Q: The target is bacterial ribosome-binding factor A: MATRRAMRLGSQIKEELSLILFQEVRDPRIGLVTVIDVVLTPDLKRSKVYVSITGSPEDRKATLASLERAGKFIRHKLAERLAIRFTPEIVFYLDTSIDYGERIDRLLAEIKSKPESP

The starting design is a 71-residue minibinder: HMSEKEKRDRLFRRMVKIAKEKYPGVEVKEKEVDEVLFGAYEVDGKKRYFGVSMDPKALAKAAKKPEEVFQ

Computed backbone of the complex, before any changes:
């Protein structure tokens, strides 16, 4: 029950955060922030938001800092859109979700490691 | 009971709608590459890009150089 609810909520958060960041964040750079994935903790208290940010290393650092400074505003907007009793805290992670990607890669490797010797 | 591809398509359509509402009359170019839907538009001589995918690896790769999608 909690796992299915967490996955549904995570998918919903991904959609709404993508829209909030696209609509509300006014950073000047092209293709500035893209939500790659959202992973909720099992207790539903924290939402890990993995983002990709274009630009130089300096641009990406500045954009991440802006996202962190706007964290309460972004969470407020998310709460308005979700209409749930408790909105998870939002934590931003820059670049790819290595943990998520590694888990998928490991699963695929296990499937492909089946012996095929003649 | 929406598939992951249907969720991607819905989110993409919502982002296109937002761009057109924000900049009336803007044209949004759309292209699909490797399961990533890309949008591009130009405002005041500046190009803007966005992308949506259900594959985190594909989206992360594409998001680094979105302008190359529309060359």
């Amino acid at each position: 029950m909690a796992t299915r609810r967490a996955m549904r909520l995570g998918s919903q958060i991904k959609e709404e955060l993508s829209l909030i960041l696209f609509q509300e964040v006014r950073d000047p750079r092209i293709g500035l922030v893209t939500v790659i994935d959202v992973v909720l903790t099992p207790d539903l208290k924290r939402s890990k938001v993995y983002v990709s940010i274009t630009g130089s290393p300096e641009d990406r650092k500045a954009t991440l800092a802006s996202l962190e400074r706007a964290g309460k505003f972004i969470r407020h907007k998310l709460a308005e859109r979700l209409a749930i009793r408790f909105t998870p805290e939002i934590v931003f992670y820059l670049d790819t979700s290595i943990d998520y990607g590694e888990r998928i890669d490991r699963l695929l490797a296990e499937i492909k490691s089946k012996p095929e010797s003649p | 009971h929406m598939s992951e591809k249907e969720k991607r398509d819905r989110l993409f359509r919502r982002m296109v709608k937002i761009a057109k509402e924000k900049y009336p009359g803007v044209e949004v170019k759309e292209k699909e590459v490797d399961e990533v839907l890309f949008g591009a538009y130009e405002v005041d001589g500046k190009k803007r890009y966005f992308g949506v995918s259900m594959d985190p690896k594909a989206l992360a790769k594409a998001a680094k150089k979105p302008e190359e999608v529309f060359q």

Where do they meet?

A: The binder's first helix lies against a target helix carrying Glu15, Glu16, Leu19 and Phe22, and binder Tyr41 and Phe50 also reach that phenylalanine. The second helix rests on a target strand at Thr34, Ile36 and Asp37. All structures and outcomes here are predicted, not measured.

Q: What does the opening round's edit, Arg14Tyr in the binder's first helix, do?

A: It makes binding less likely, by the model. Arg14 forms salt bridges with target Glu15 and Glu16 and leans on Leu19, though it sits near the like-charged Arg81. The variant cannot be placed reliably, plausibly because neutral tyrosine gives up the charge pairing. The starting design stays.

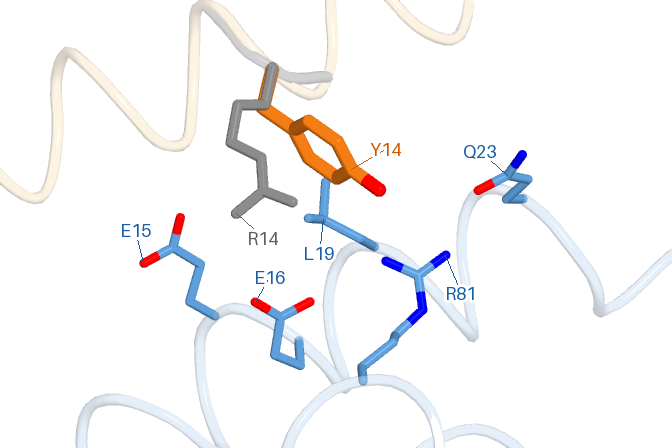
Arg14Tyr near target Glu15, Glu16, Leu19 and Arg81, with the old side chain gray, the new one orange and the target's residues blue. In every panel, a dashed line is a polar contact in that particular model; the text counts only contacts that most of the models share.

Q: What about Met15Phe in the first helix, with Lys57Ile in the second?

A: The calculation favors the pair, which becomes the best design so far. Met15 touches only target Phe22, whereas the phenylalanine ring spreads across Ser18, Leu19 and Phe22. Binder Leu11 loses target Ser18, and binder Lys22 no longer sits near the like charge of target Arg26. Position 57 has no consistent contact either way, and this round cannot divide the credit.

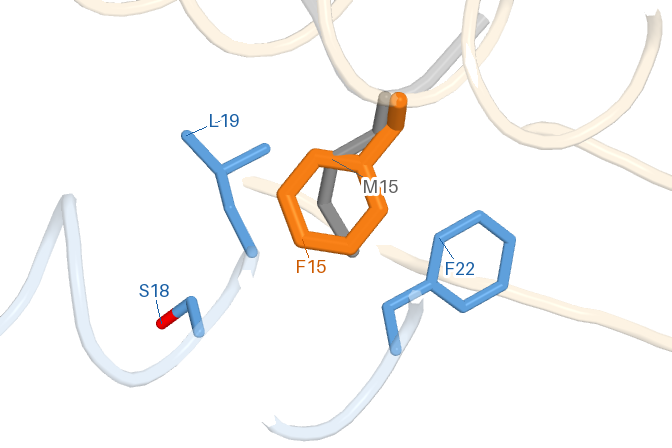
Met15Phe beside target Ser18, Leu19 and Phe22.

Q: And adding Ala62Tyr in the second helix?

A: The modelled interaction gets stronger, so Tyr62 is kept. Neither side chain holds a steady contact with the target, leaving the gain unexplained.

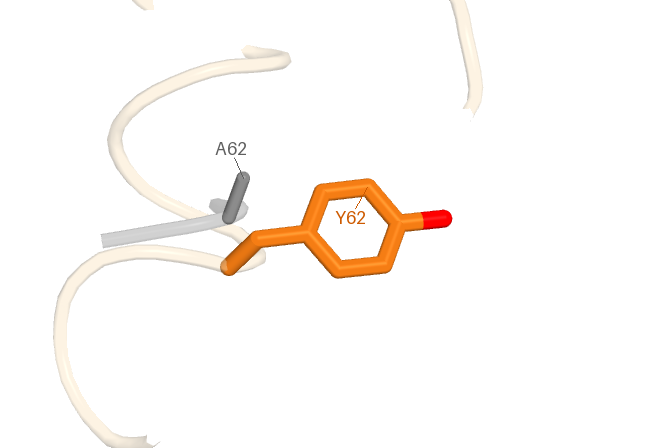
Ala62Tyr, with no target residue close enough to draw.

Q: How does Lys64Gln fare, in the loop after that helix?

A: The modelled interface improves greatly, and the edit carries forward. Lysine only grazes target Ser52 and Thr54, while glutamine hydrogen-bonds to Ser52 and the backbone of Ile53. Its neutral amide can both donate and accept hydrogen bonds, which probably suits this uncharged stretch of strand.

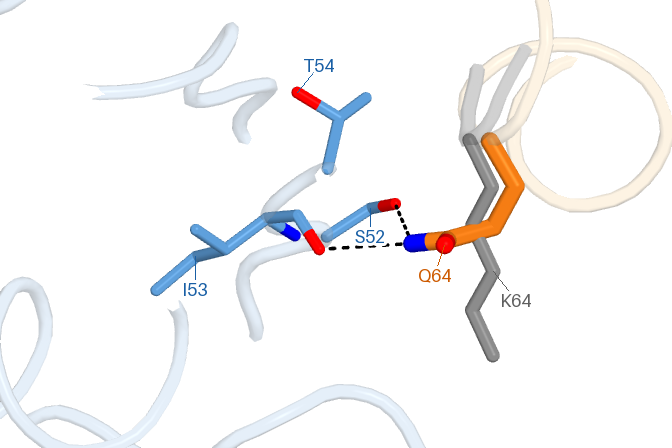
Lys64Gln beside target Ser52, Ile53 and Thr54.

Q: What if Arg14Tyr now comes with Ala60Arg in the second helix?

A: That variant is far less likely to bind, by the model, and is dropped. No dependable placement emerges. It removes the partner of target Glu15 and Glu16 and puts a long, charged side chain where alanine meets hydrophobic target Ile36. Either change could hurt.

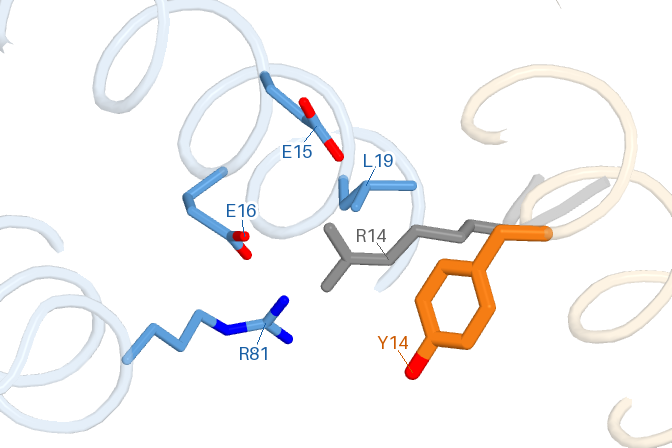
Arg14Tyr with target Glu15, Glu16, Leu19 and Arg81.

Q: And Arg14Asn alone?

A: The calculation strongly disfavors it, and its position on the target is uncertain. Asparagine is polar but short and neutral, which suggests that polarity alone cannot replace arginine's reach and charge at the two target glutamates.

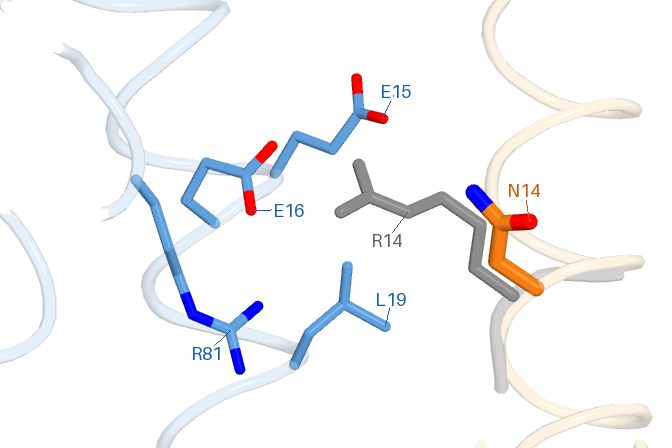
Arg14Asn with target Glu15, Glu16, Leu19 and Arg81.

Q: What happens with Ile57Lys, which restores the starting residue?

A: The modelled interaction gets much weaker, so Ile57 stays. Neither residue touches the target consistently, but the backbone hydrogen bond between binder Ser53 and target Lys14 disappears. Position 57 therefore matters by itself in this design, perhaps by influencing how the nearby loop sits.

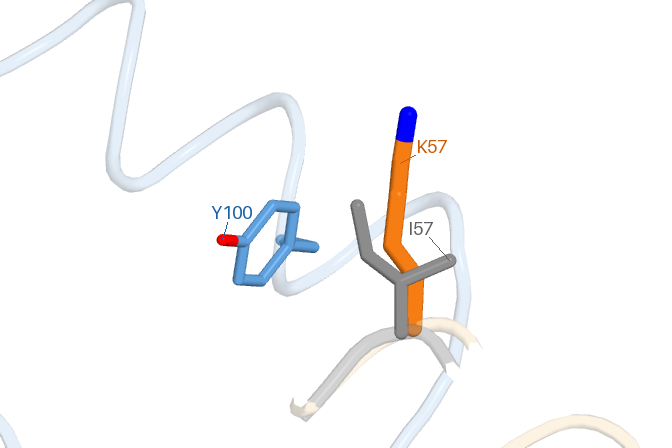
Ile57Lys near target Tyr100.

Q: How about Arg14Glu together with Phe15Met?

A: The modelled interface deteriorates sharply. Glu14 still touches target Leu19, but it loses the salt bridges and brings negative charge toward Glu15 and Glu16. Met15 keeps target Phe22 while giving up Ser18 and Leu19. Both losses may contribute, and neither edit is kept.

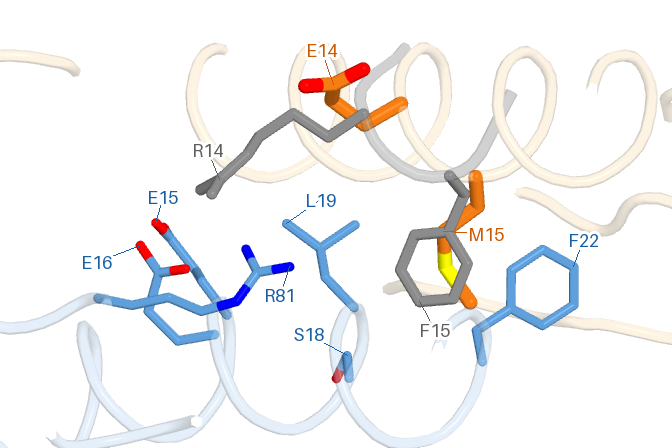
Arg14Glu and Phe15Met with target Glu15, Glu16, Ser18, Leu19 and Phe22.

Q: What does Ile57Val do?

A: Predicted binding is about the same, and the best design so far keeps isoleucine. Valine likewise has no lasting target contact. Taken with the lysine result, this suggests that the position suits a branched hydrophobic residue of either size.

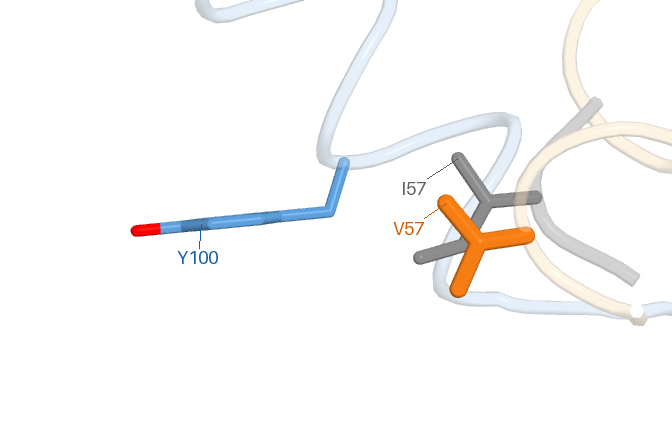
Ile57Val near target Tyr100.

Q: And Arg48Lys, in the binder's third strand?

A: Binding becomes much less likely, by the model, so Arg48 remains. Both residues are positive and neither steadily engages the target, so the contacts offer no explanation.

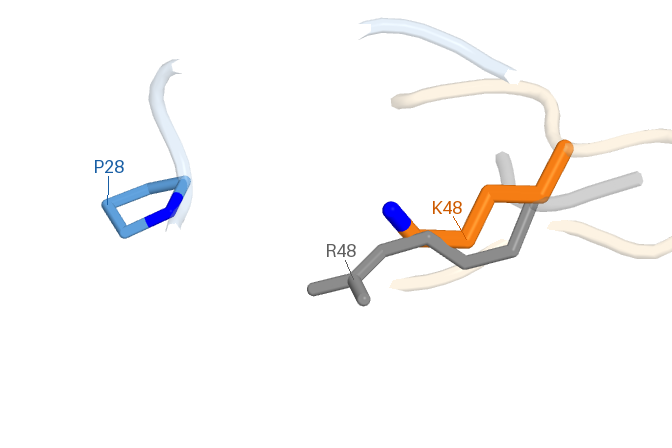
Arg48Lys near target Pro28.

Q: What about Phe50Leu on the same strand?

A: It is heavily disfavored by the calculation. Phe50 rests against target Phe22, and the leucine variant finds no reliable binding arrangement. Leucine is also hydrophobic, so the ring's size or flat shape may be what counts.

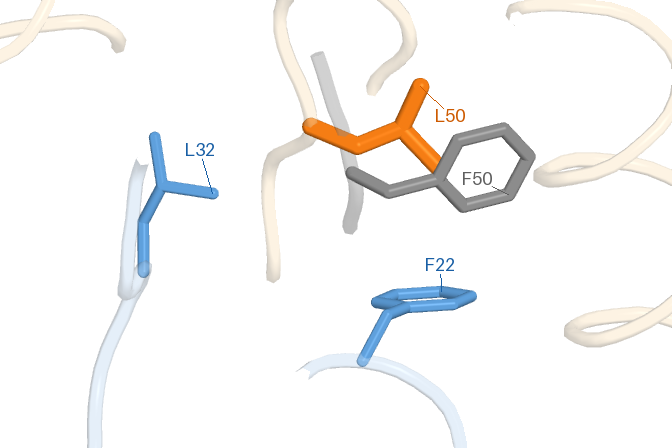
Phe50Leu beside target Phe22 and Leu32.

Q: How do Pro56Lys and Ala63Tyr fare together in the second helix?

A: The modelled interaction weakens greatly, and both are discarded. Lys56 keeps proline's contacts with target Ile36 and Asp37 and adds a salt bridge to Asp37. Tyr63 extends alanine's contact with target Thr34 to Leu32, Val33 and Thr54, and binder Ala60 and Gln64 pick up target Ile98. However, binder Ser53 loses its hydrogen bond to target Lys14, and binder Leu59 leaves Thr34. The bulkier residues may shift the binder at a cost that the added contacts do not repay.

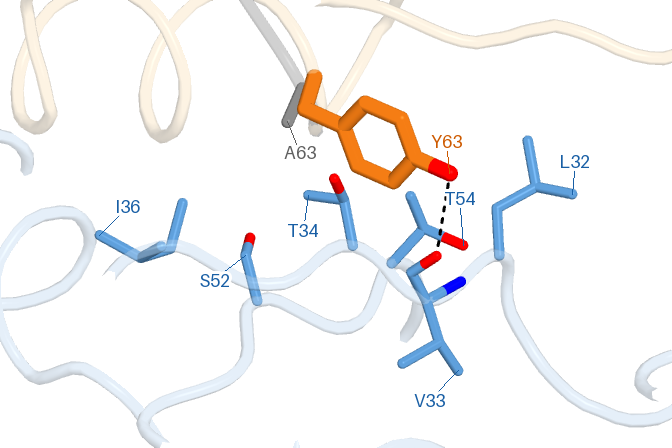
Ala63Tyr among target Leu32, Val33, Thr34 and Thr54.

Q: What comes of pairing Leu11Ile with Arg14Tyr in the first helix?

A: The model rates this far less likely to bind than the best design so far. Leu11 lies against target Glu15 and Leu19, and the variant has no trustworthy placement. Losing Arg14's salt bridges could be enough to explain this, so isoleucine's own effect is unknown.

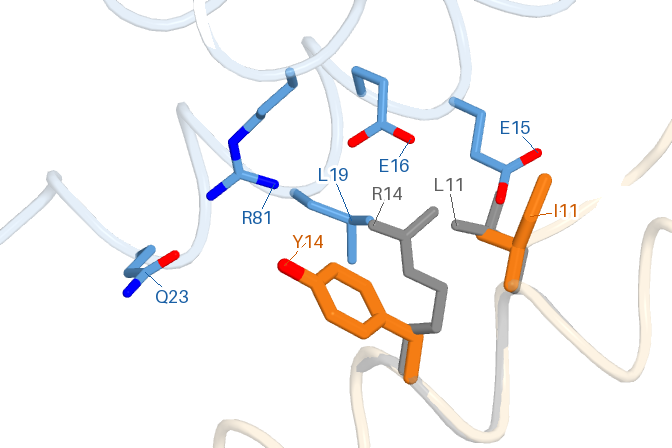
Leu11Ile and Arg14Tyr near target Glu15, Glu16 and Leu19.

Q: And Tyr41Ser in the second strand, with Pro56Val?

A: The calculation strongly disfavors them and cannot settle on a bound arrangement. Serine removes a ring that meets target Phe22, while valine replaces the rigid proline against target Ile36 and Asp37. Either could be responsible, and both original residues stay.

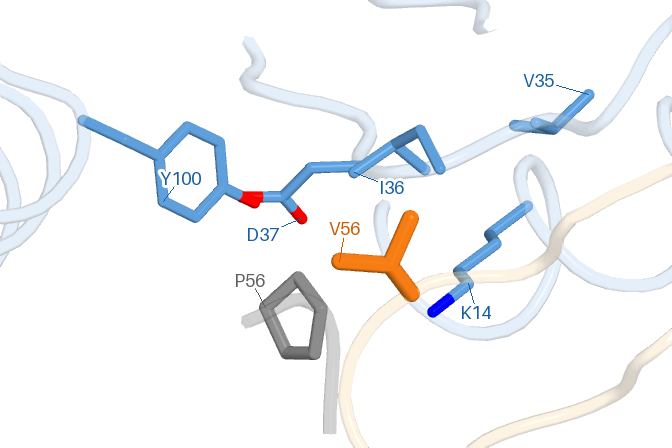
Pro56Val near target Lys14, Ile36 and Asp37.

Q: What does Phe15Ala do by itself?

A: It leaves the design much less likely to bind, by the model, with no clear placement. A methyl group presumably cannot cover the surface that the ring spans on target Ser18, Leu19 and Phe22. Phe15 is retained.

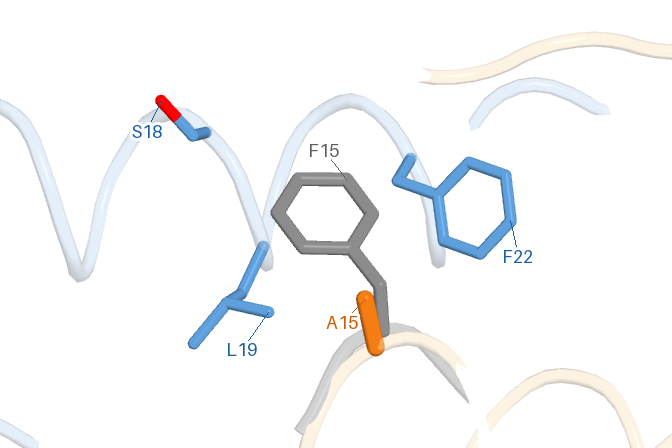
Phe15Ala beside target Ser18, Leu19 and Phe22.

Q: How about Gly51Leu in the third strand, with Met54Glu in the following loop?

A: The modelled interface improves, and both edits join the best design so far. Gly51 hardly reaches target Thr34, whereas leucine settles against it, although binder Leu59 loses that contact. Met54 brushes target Lys14, and Glu54 brushes both Ser11 and Lys14. Added packing or attraction to the lysine may help, but no salt bridge appears there and neither edit is tested alone.

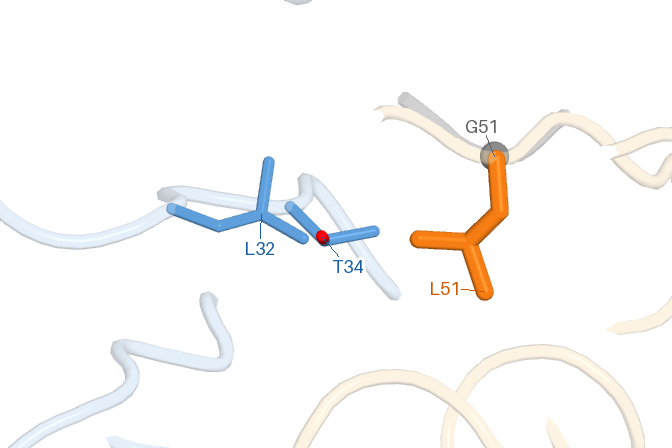
Gly51Leu beside target Leu32 and Thr34.

Q: And Lys46His, also in the third strand?

A: The modelled interaction is essentially unchanged, so Lys46 stays. Histidine meets target Pro28 where lysine has no regular partner, but that contact seems to add little.

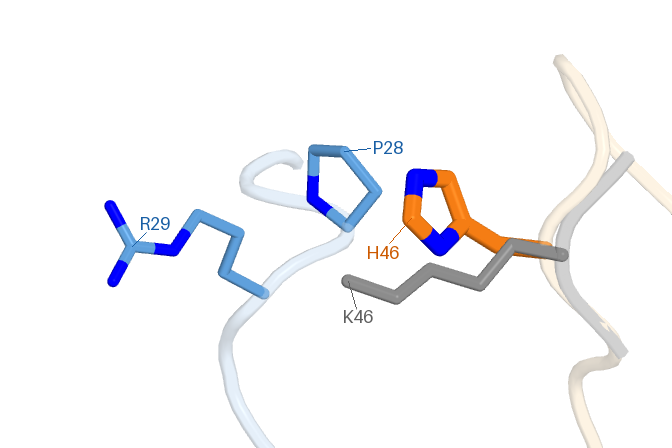
Lys46His near target Pro28 and Arg29.

Q: Which design comes out best overall?

A: It carries Met15Phe, Gly51Leu, Met54Glu, Lys57Ile, Ala62Tyr and Lys64Gln. By the model, it is far more likely to bind than the start, and its interface is predicted with confidence.

Its sequence is: HMSEKEKRDRLFRRFVKIAKEKYPGVEVKEKEVDEVLFGAYEVDGKKRYFLVSEDPIALAKYAQKPEEVFQ

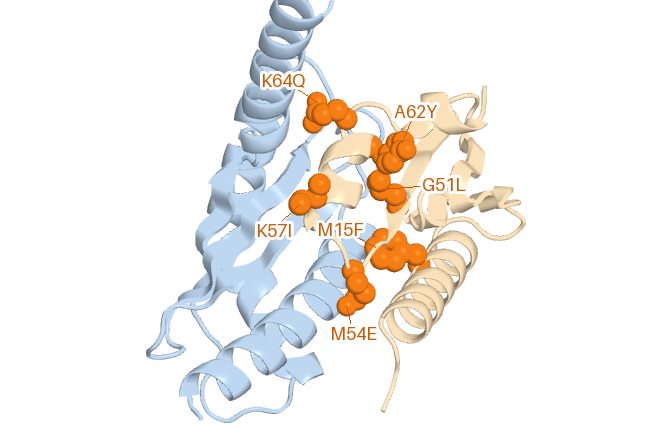
The whole final complex, with the target pale blue, the binder pale orange and side chains that differ from the start as orange spheres.

Q: So what does this target want from a binder?

A: Along the target helix, the predictions favor a long, positive side chain facing Glu15 and Glu16. Binder Arg14 supplies it, joined at Glu15 by Arg10 in the final model. They also favor hydrophobic cover for target Leu19 and Phe22, from binder Leu11, Ile18 and the rings of Phe15, Tyr41 and Phe50.

On the target strands, they favor binder Gln64's amide at Ser52 and Ile53. Nonpolar binder Leu51, Pro56, Leu59, Ala60 and Ala63 line target Thr34, Ile36 and Asp37. Binder Arg48, Tyr62 and isoleucine or valine at 57 are preferred even without steady contacts.

The predictions argue against neutral or acidic replacements for Arg14, against shrinking Phe15 or Phe50, and against enlarging positions 56 and 63 together. Both variants seen to lose binder Ser53's backbone hydrogen bond are strongly disfavored, so that bond appears worth preserving even when an edit offers new contacts.